Tuning an antibody against a charged surface on a bacterial cupin

A surface crowded with both positive and negative charges is an awkward thing to bind. Charged groups are comfortable in water, so a binder that covers them must offer suitable partners in return. The site on this target, a bacterial cupin, poses that problem: glutamates and arginines mingle with nonpolar side chains across helix, strands and loops.

The target sequence is: MTQPIHPVGGATFDLAAVEREMRREDAYQREGHTARTLVREPDLRIVLIVMKAGARMAEHRASETVSVHALSGHVRLRLPDKTVELPFGRLLVLEKGLRHDVEAIEESAFLLTLGWKSP

The starting antibody Fv is: VH: QVQLQQSGPRLVRPSQTLSLTCAISGDSITEDVVYWSWIRQSPSRGLEWLGRTFVGSDPFNDYAVSVKSRITVNPDTSRNQFTLQLNSVTPEDTALYYCARKYVVLTGSGSYFDYWGQGTLVTVSS VL: QSALTQPASVSGSPGQSITISCTGTSSDVFIDESVSWYQQHPDKAPKVLLYEVSKRASGVSSRFSGSKSGNTASLTISGLQAEDQADYHCSSRTLRIPTVFGGGTKLTVL

Modelled complex:
Amino acid sequence: MTQPIHPVGGATFDLAAVEREMRREDAYQREGHTARTLVREPDLRIVLIVMKAGARMAEHRASETVSVHALSGHVRLRLPDKTVELPFGRLLVLEKGLRHDVEAIEESAFLLTLGWKSP
Amino acid sequence: QVQLQQSGPRLVRPSQTLSLTCAISGDSITEDVVYWSWIRQSPSRGLEWLGRTFVGSDPFNDYAVSVKSRITVNPDTSRNQFTLQLNSVTPEDTALYYCARKYVVLTGSGSYFDYWGQGTLVTVSS
Amino acid sequence: QSALTQPASVSGSPGQSITISCTGTSSDVFIDESVSWYQQHPDKAPKVLLYEVSKRASGVSSRFSGSKSGNTASLTISGLQAEDQADYHCSSRTLRIPTVFGGGTKLTVL
């Protein structure tokens, strides 16, 4: 399992390769989804998530404003007053505090990018 | 019983727009966890997926890279049908065109095309 | 175009078993649990045989079975019959494209 990187001068990720690795993990086979933090900095976190079709991530409130960027498949996010469909290439931004869950309609991958600003 | 009935012209001239319609009976175009799709077939390329539409409260389309700049798939919920438009056609677009429903098995990674239209052979020629 | 490689043709005699392979052509083409197989007789639309690698669609004979190993999926037809003479197509996906097909395999029953 790859640990988060603290970039110095720049870092690149082969997201397709990371997705393939994550889909071979025991947690993915057992739980139907897994997550990997790629970047963990005081002001930025980037997390890659893969999900089998039909998998759910019961959640939660966005702790910060977060972007959800679909990289493959089709995920569905249920918000308090609407449902959002994210196929490949669609981006959703969730306001801080907004409740949501995630369901993969197809086997999917998506990237979370969070800005971080402590009071 | 779900049936997909295709209609549209069979001869189209180069540079024109190819338009086909797929009428759905026995199912609603708004059914969840299905994708309404267009696929074509030619001897040189075999089956080639062109695109899909997902119809619901937050609809979207996906298109194959090879045709992305020229294709539109339009659902029409009031008529329970969806159309294919392919702009600026050339003889390379000559093919047997199918509409199909792709069903998603939510308990796994499986999905498959369970209903197909009868096919429309479209010739692009001057 | 063809993200999946299939043999152009295979043949077998009645009663024999035959296997048709379907191999991803690059690291971005997934032979995963989403693999499905279609039978197509002349002048007919394709008809699904298998989905999720090995699960048979409703009404499909147990003579049709599927498997995968590495980046290759396989359709096996046992007890070959004359009506099995048809084209066979595999389907899966890539990272960005939800559906791709193999080039197709013509099965001749001798």

HC and LC mark the antibody's heavy and light chains, and residues without either label belong to the target. Numbering runs sequentially along each chain. Each mutant is built on the best design so far, called the reference, and compared with it. All structures and binding effects here are computed, not measured.

Q: Would ordering HC Y35F give me a better binder than I have now?

A: No, it is predicted to be far worse. HC Tyr35, in CDR-H1, hydrogen bonds to His74 and rests against His74 and Glu106. Phenylalanine keeps the ring, yet the mutant cannot be placed reliably on the target. Only the hydroxyl is missing, which suggests that its hydrogen bond matters.

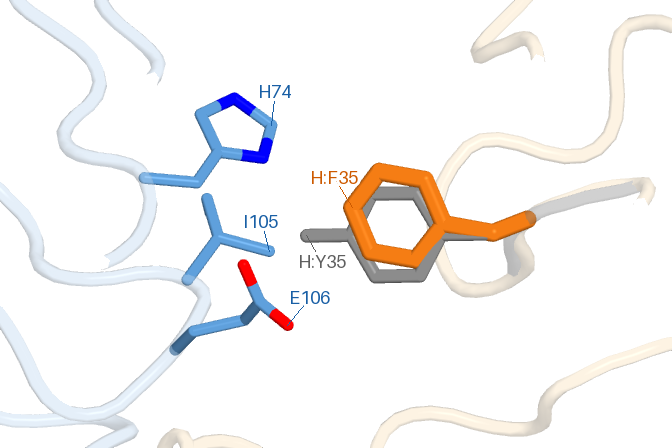
HC Y35F is overlaid on the reference pose near His74, Ile105 and Glu106, with the old side chain gray, the new one orange and target residues blue. Each close-up shows one of several predicted models, with close polar atoms joined by dashes; the text counts only contacts that most of the models share.

Q: In which direction does HC Y35D shift affinity?

A: Downward; predicted affinity drops steeply, and the binding geometry is uncertain. Aspartate is polar, but it is probably too short to replace tyrosine against His74, and it would bring negative charge near Glu106.

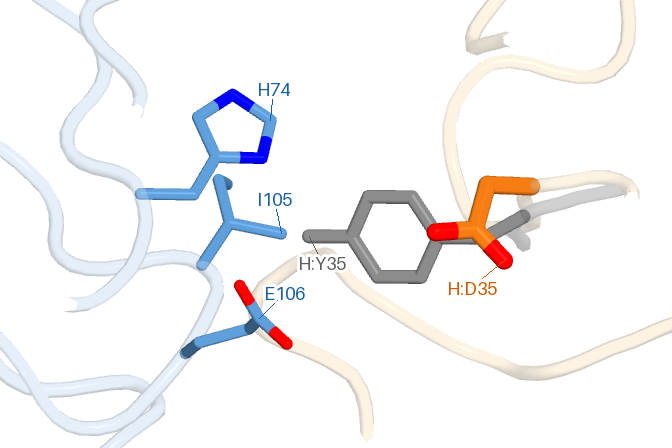
HC Y35D is overlaid on the reference pose beside His74, Ile105 and Glu106.

Q: How does HC D58W compare with the reference in affinity?

A: It is predicted to fall short. HC Asp58, in CDR-H2, lies against Val84 and Glu85, hydrogen bonds to the Glu85 backbone and forms a salt bridge with Arg90. Tryptophan keeps only the packing, and its bulk apparently cannot repay the lost polar contacts.

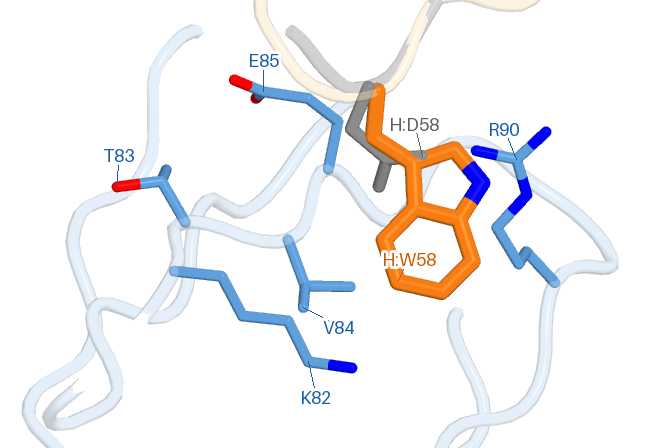
HC D58W is shown with Val84, Glu85 and Arg90.

Q: Does HC D32W bind less or more avidly than the reference?

A: Far less avidly, by prediction. HC Asp32, in CDR-H1, makes a salt bridge with Arg76, while the mutant has no dependable bound structure. Losing the charge pair is a likely cause, though the large ring may also fit poorly.

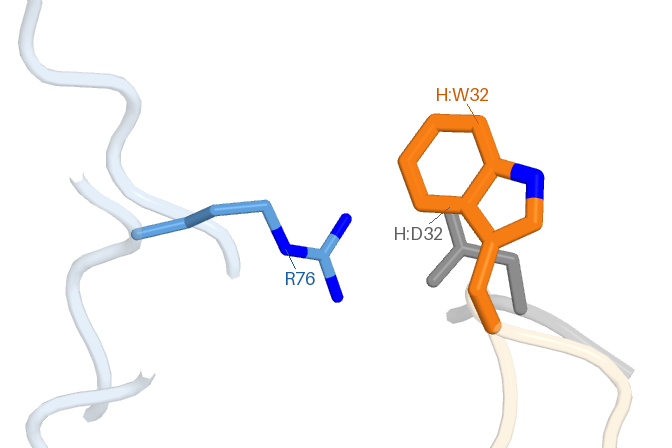
HC D32W is shown with Arg76.

Q: Gain, loss or no change from HC R52Q?

A: A large predicted loss. HC Arg52, in CDR-H2, pairs with the negative charge of Glu106. Glutamine can hydrogen bond but is shorter and neutral. The mutant's placement is unresolved, so the need for this salt bridge is an inference.

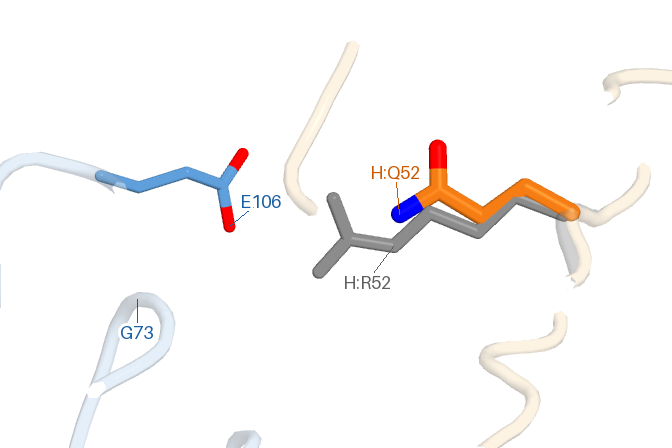
HC R52Q is overlaid on the reference pose near Gly73 and Glu106.

Q: Would ordering HC G108W give me a better binder?

A: No, a worse one is predicted. HC Gly108, in CDR-H3, only grazes Ala53, and no clear binding arrangement emerges for the mutant, so contacts explain little. The loop may need glycine's small size or backbone freedom.

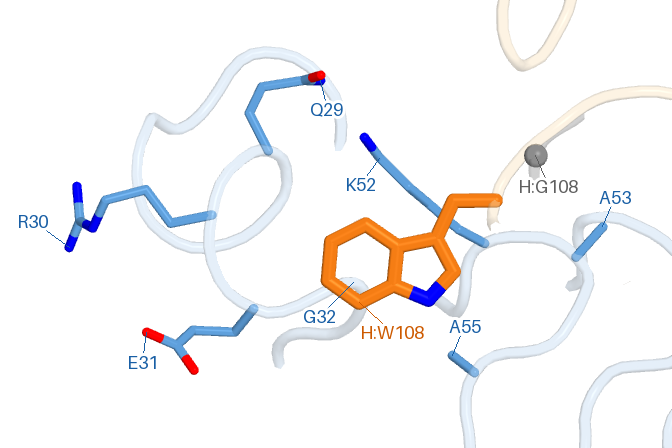
HC G108W is shown with target residues including Lys52, Ala53 and Ala55.

Q: Which way does HC L106R move affinity?

A: Upward; predicted affinity rises. HC Leu106, in CDR-H3, leans on Ile105. Arginine trades that for a salt bridge with Glu103 and a backbone-to-backbone hydrogen bond with Gly54, although it comes near the positive Arg56. Elsewhere, HC Asp32 settles against Arg76, the HC Gly108 and Ala53 backbones hydrogen bond, and LC Arg93 bonds to the Glu107 backbone. Together these seem to outweigh the repulsion. This mutant becomes the reference.

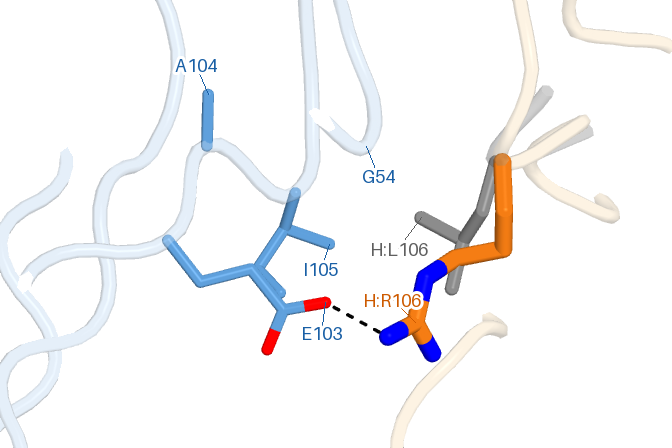
HC L106R is shown with Gly54, Glu103, Ala104 and Ile105.

Q: How does HC F54Y measure up to the reference?

A: It matches the reference closely in predicted affinity. Either ring at this CDR-H2 position sits against His74 and Glu85, and tyrosine adds a hydrogen bond to Arg76. Meanwhile HC Asp32 loses its packing and backbone hydrogen bond with that same arginine, and HC Arg106 is no longer close to Arg56. The changes may cancel. HC Phe54 stays.

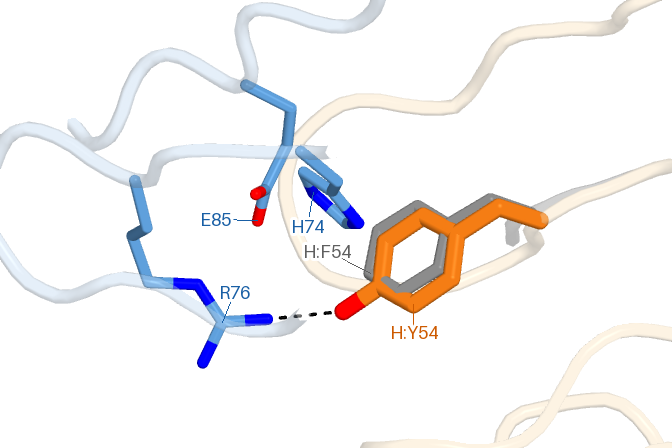
HC F54Y is shown with His74, Arg76 and Glu85.

Q: Does HC V33Y bind the target less or more avidly?

A: More avidly, as modelled. HC Val33, in CDR-H1, has no lasting contact with the target. Tyrosine reaches Glu103 and Ile105, packing against both and hydrogen bonding to the glutamate. HC Arg106 gives up its salt bridge to Glu103, and HC Asp32 loses its packing and backbone hydrogen bond with Arg76, but engaging an idle position appears worth that price. The edit joins HC L106R in the reference.

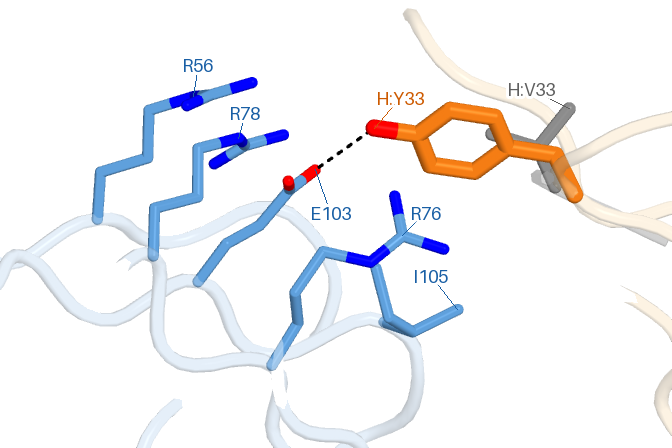
HC V33Y is shown with Arg76, Glu103 and Ile105.

Q: Gain, loss or no change from HC F60E?

A: A large computed loss, with no trustworthy picture of the complex. HC Phe60, in CDR-H2, covers His74, Glu85 and Pro87. Glutamate removes that broad nonpolar face and would put a like charge near Glu85, and either could be responsible.

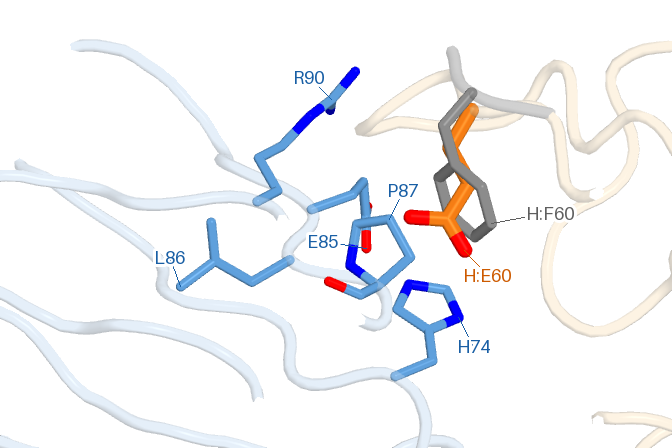
HC F60E is overlaid on the reference pose near His74, Glu85 and Pro87.

Q: Would ordering LC S27W get me a better binder?

A: No, an equivalent one is predicted. LC Ser27, in CDR-L1, just brushes Arg20, whereas tryptophan lies against Ala16 and Arg20 on the helix. However, the salt bridges from LC Asp28 to Arg20 and from LC Arg96 to Glu19 disappear, plausibly offsetting the added packing. Serine is kept.

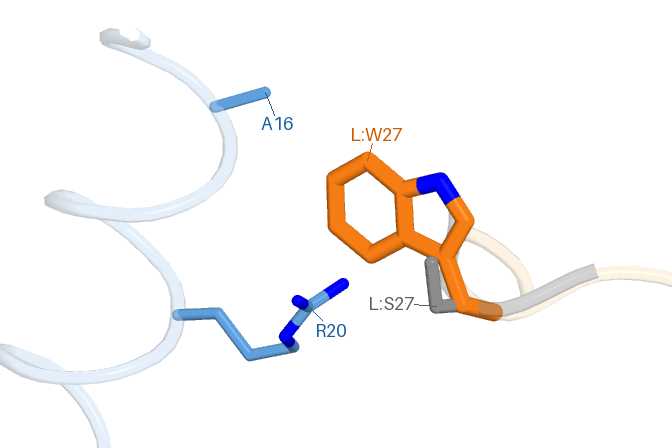
LC S27W is shown with Ala16 and Arg20.

Q: In which direction does LC R96N shift affinity?

A: Neither; predicted affinity is about unchanged. LC Arg96, in CDR-L3, forms a salt bridge with Glu19, hydrogen bonds to the Leu71 backbone and rests on Phe88. Asparagine retains only a glancing contact with Phe88. The contacts do not explain why this costs so little. Arginine remains in the reference.

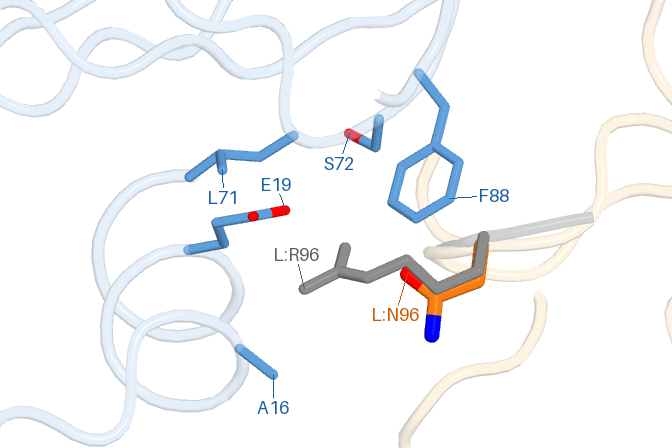
LC R96N is shown with Glu19, Leu71 and Phe88.

Q: How does HC V104T compare with the reference?

A: The two are predicted to be closely matched. HC Val104, in CDR-H3, packs against Ile105. Threonine, similar in shape but more polar, hardly meets it, and the bridge from LC Arg96 to Glu19 is also lost. Neither contact seems decisive, and valine stays.

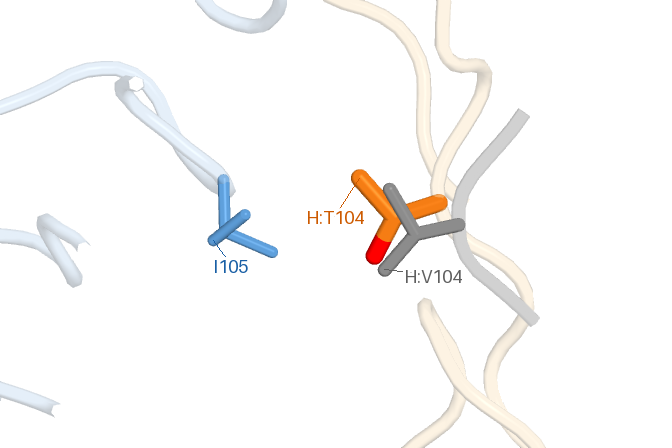
HC V104T is shown with Ile105.

Q: Does HC Y33N bind less or more avidly than the reference?

A: Less avidly, by prediction. HC Tyr33 spans Glu103 and Ile105, but asparagine, like valine before it, makes no persistent contact. This suggests that the position needs reach, and that polarity alone is not enough. HC Arg106 also comes near the like-charged Arg76, LC Asp32 stops packing against Glu107, and LC Arg96 loses its bridge to Glu19. Tyrosine is retained.

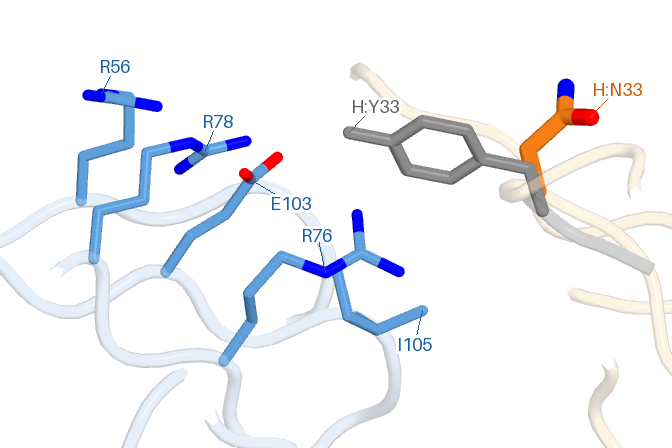
HC Y33N is shown with Arg76, Glu103 and Ile105.

Q: Gain, loss or no change from LC L95R?

A: A predicted gain. LC Leu95, in CDR-L3, touches Ala16. Arginine preserves that contact, lies along Glu19 and forms a salt bridge with it, while its backbone hydrogen bonds to Ser72. LC Arg96 loses its own bridge to Glu19, so LC position 95 may simply be the better place from which to reach that charge. The edit is carried forward.

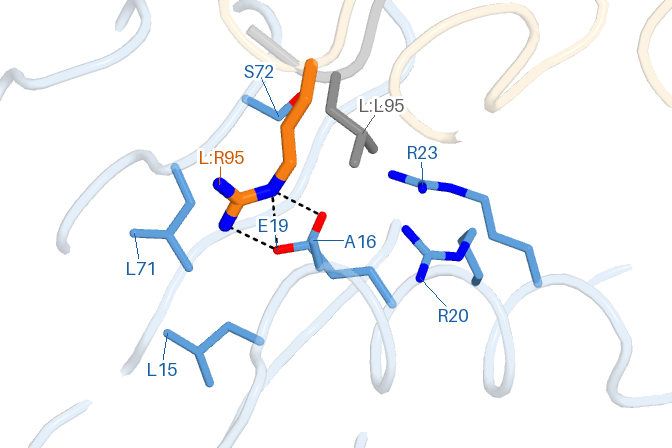
LC L95R is shown with Ala16, Glu19 and Ser72.

Q: Would ordering HC Y35F on this updated reference give me a better binder?

A: No, it is again predicted to be far worse. Phenylalanine still meets Glu106 but loses both the hydrogen bond and the packing with His74. The backbone bond from HC Pro59 to Arg90 also goes, as does the packing of HC Val104 against Ile105 and of LC Arg95 against Glu19. New contacts from HC Tyr33 to Gly54 and HC Phe54 to Ile105 evidently do not compensate. The hydroxyl may help hold the wider interface in register.

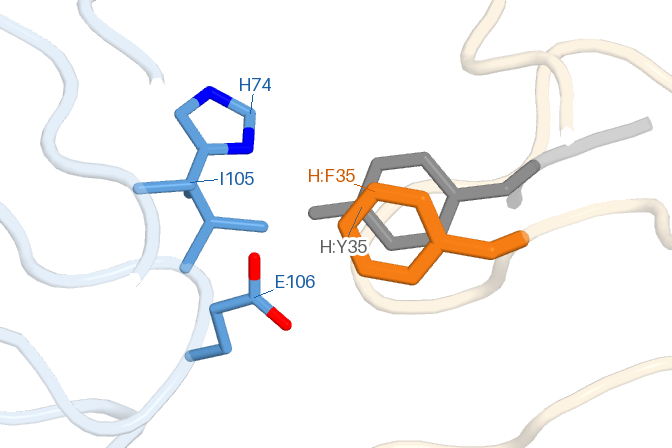
HC Y35F is shown with His74, Ile105 and Glu106.

The best design overall is HC V33Y + HC L106R + LC L95R. It is predicted to bind far better than the start, and its interface is modelled with confidence.

Its sequence is: VH: QVQLQQSGPRLVRPSQTLSLTCAISGDSITEDYVYWSWIRQSPSRGLEWLGRTFVGSDPFNDYAVSVKSRITVNPDTSRNQFTLQLNSVTPEDTALYYCARKYVVRTGSGSYFDYWGQGTLVTVSS VL: QSALTQPASVSGSPGQSITISCTGTSSDVFIDESVSWYQQHPDKAPKVLLYEVSKRASGVSSRFSGSKSGNTASLTISGLQAEDQADYHCSSRTRRIPTVFGGGTKLTVL

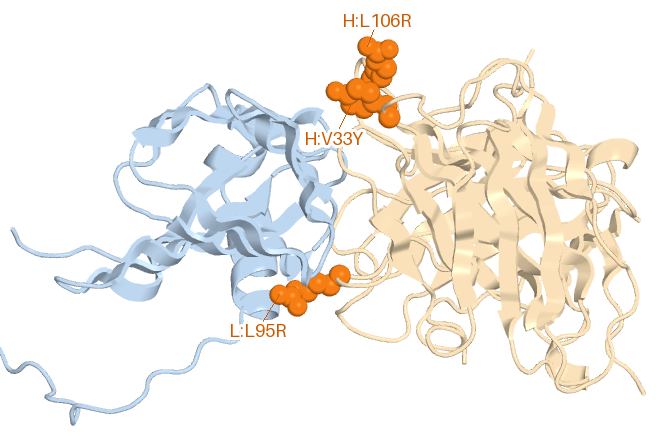
The final complex is shown with the target pale blue, the binder pale orange and the side chains that differ from the start as orange spheres.

So what does this target want? The predictions favor a heavy-chain core of aromatic rings and matched charges. That means tyrosine, hydroxyl included, at HC 35 and phenylalanine at HC 60, both against His74. Around them, HC Asp32 pairs with Arg76, HC Arg52 with Glu106, and HC Asp58 with Arg90. Either phenylalanine or tyrosine serves at HC 54.

Beyond that core, the predictions favor long side chains with polar ends: tyrosine at HC 33 to reach Glu103 and Ile105, and arginine at LC 95 to meet Glu19. Arginine is also preferred to leucine at HC 106, although its salt bridge does not survive into the final design and its role there is unclear. LC 27, LC 96 and HC 104 tolerate the replacements tried without benefiting.

The predictions argue against neutralizing the heavy-chain salt bridges, replacing core rings with acids beside the target's glutamates, shortening HC Tyr33, or putting tryptophan at HC 32, 58 or 108. On this surface, a larger side chain appears to help when it also brings a suitable partner for a nearby charge.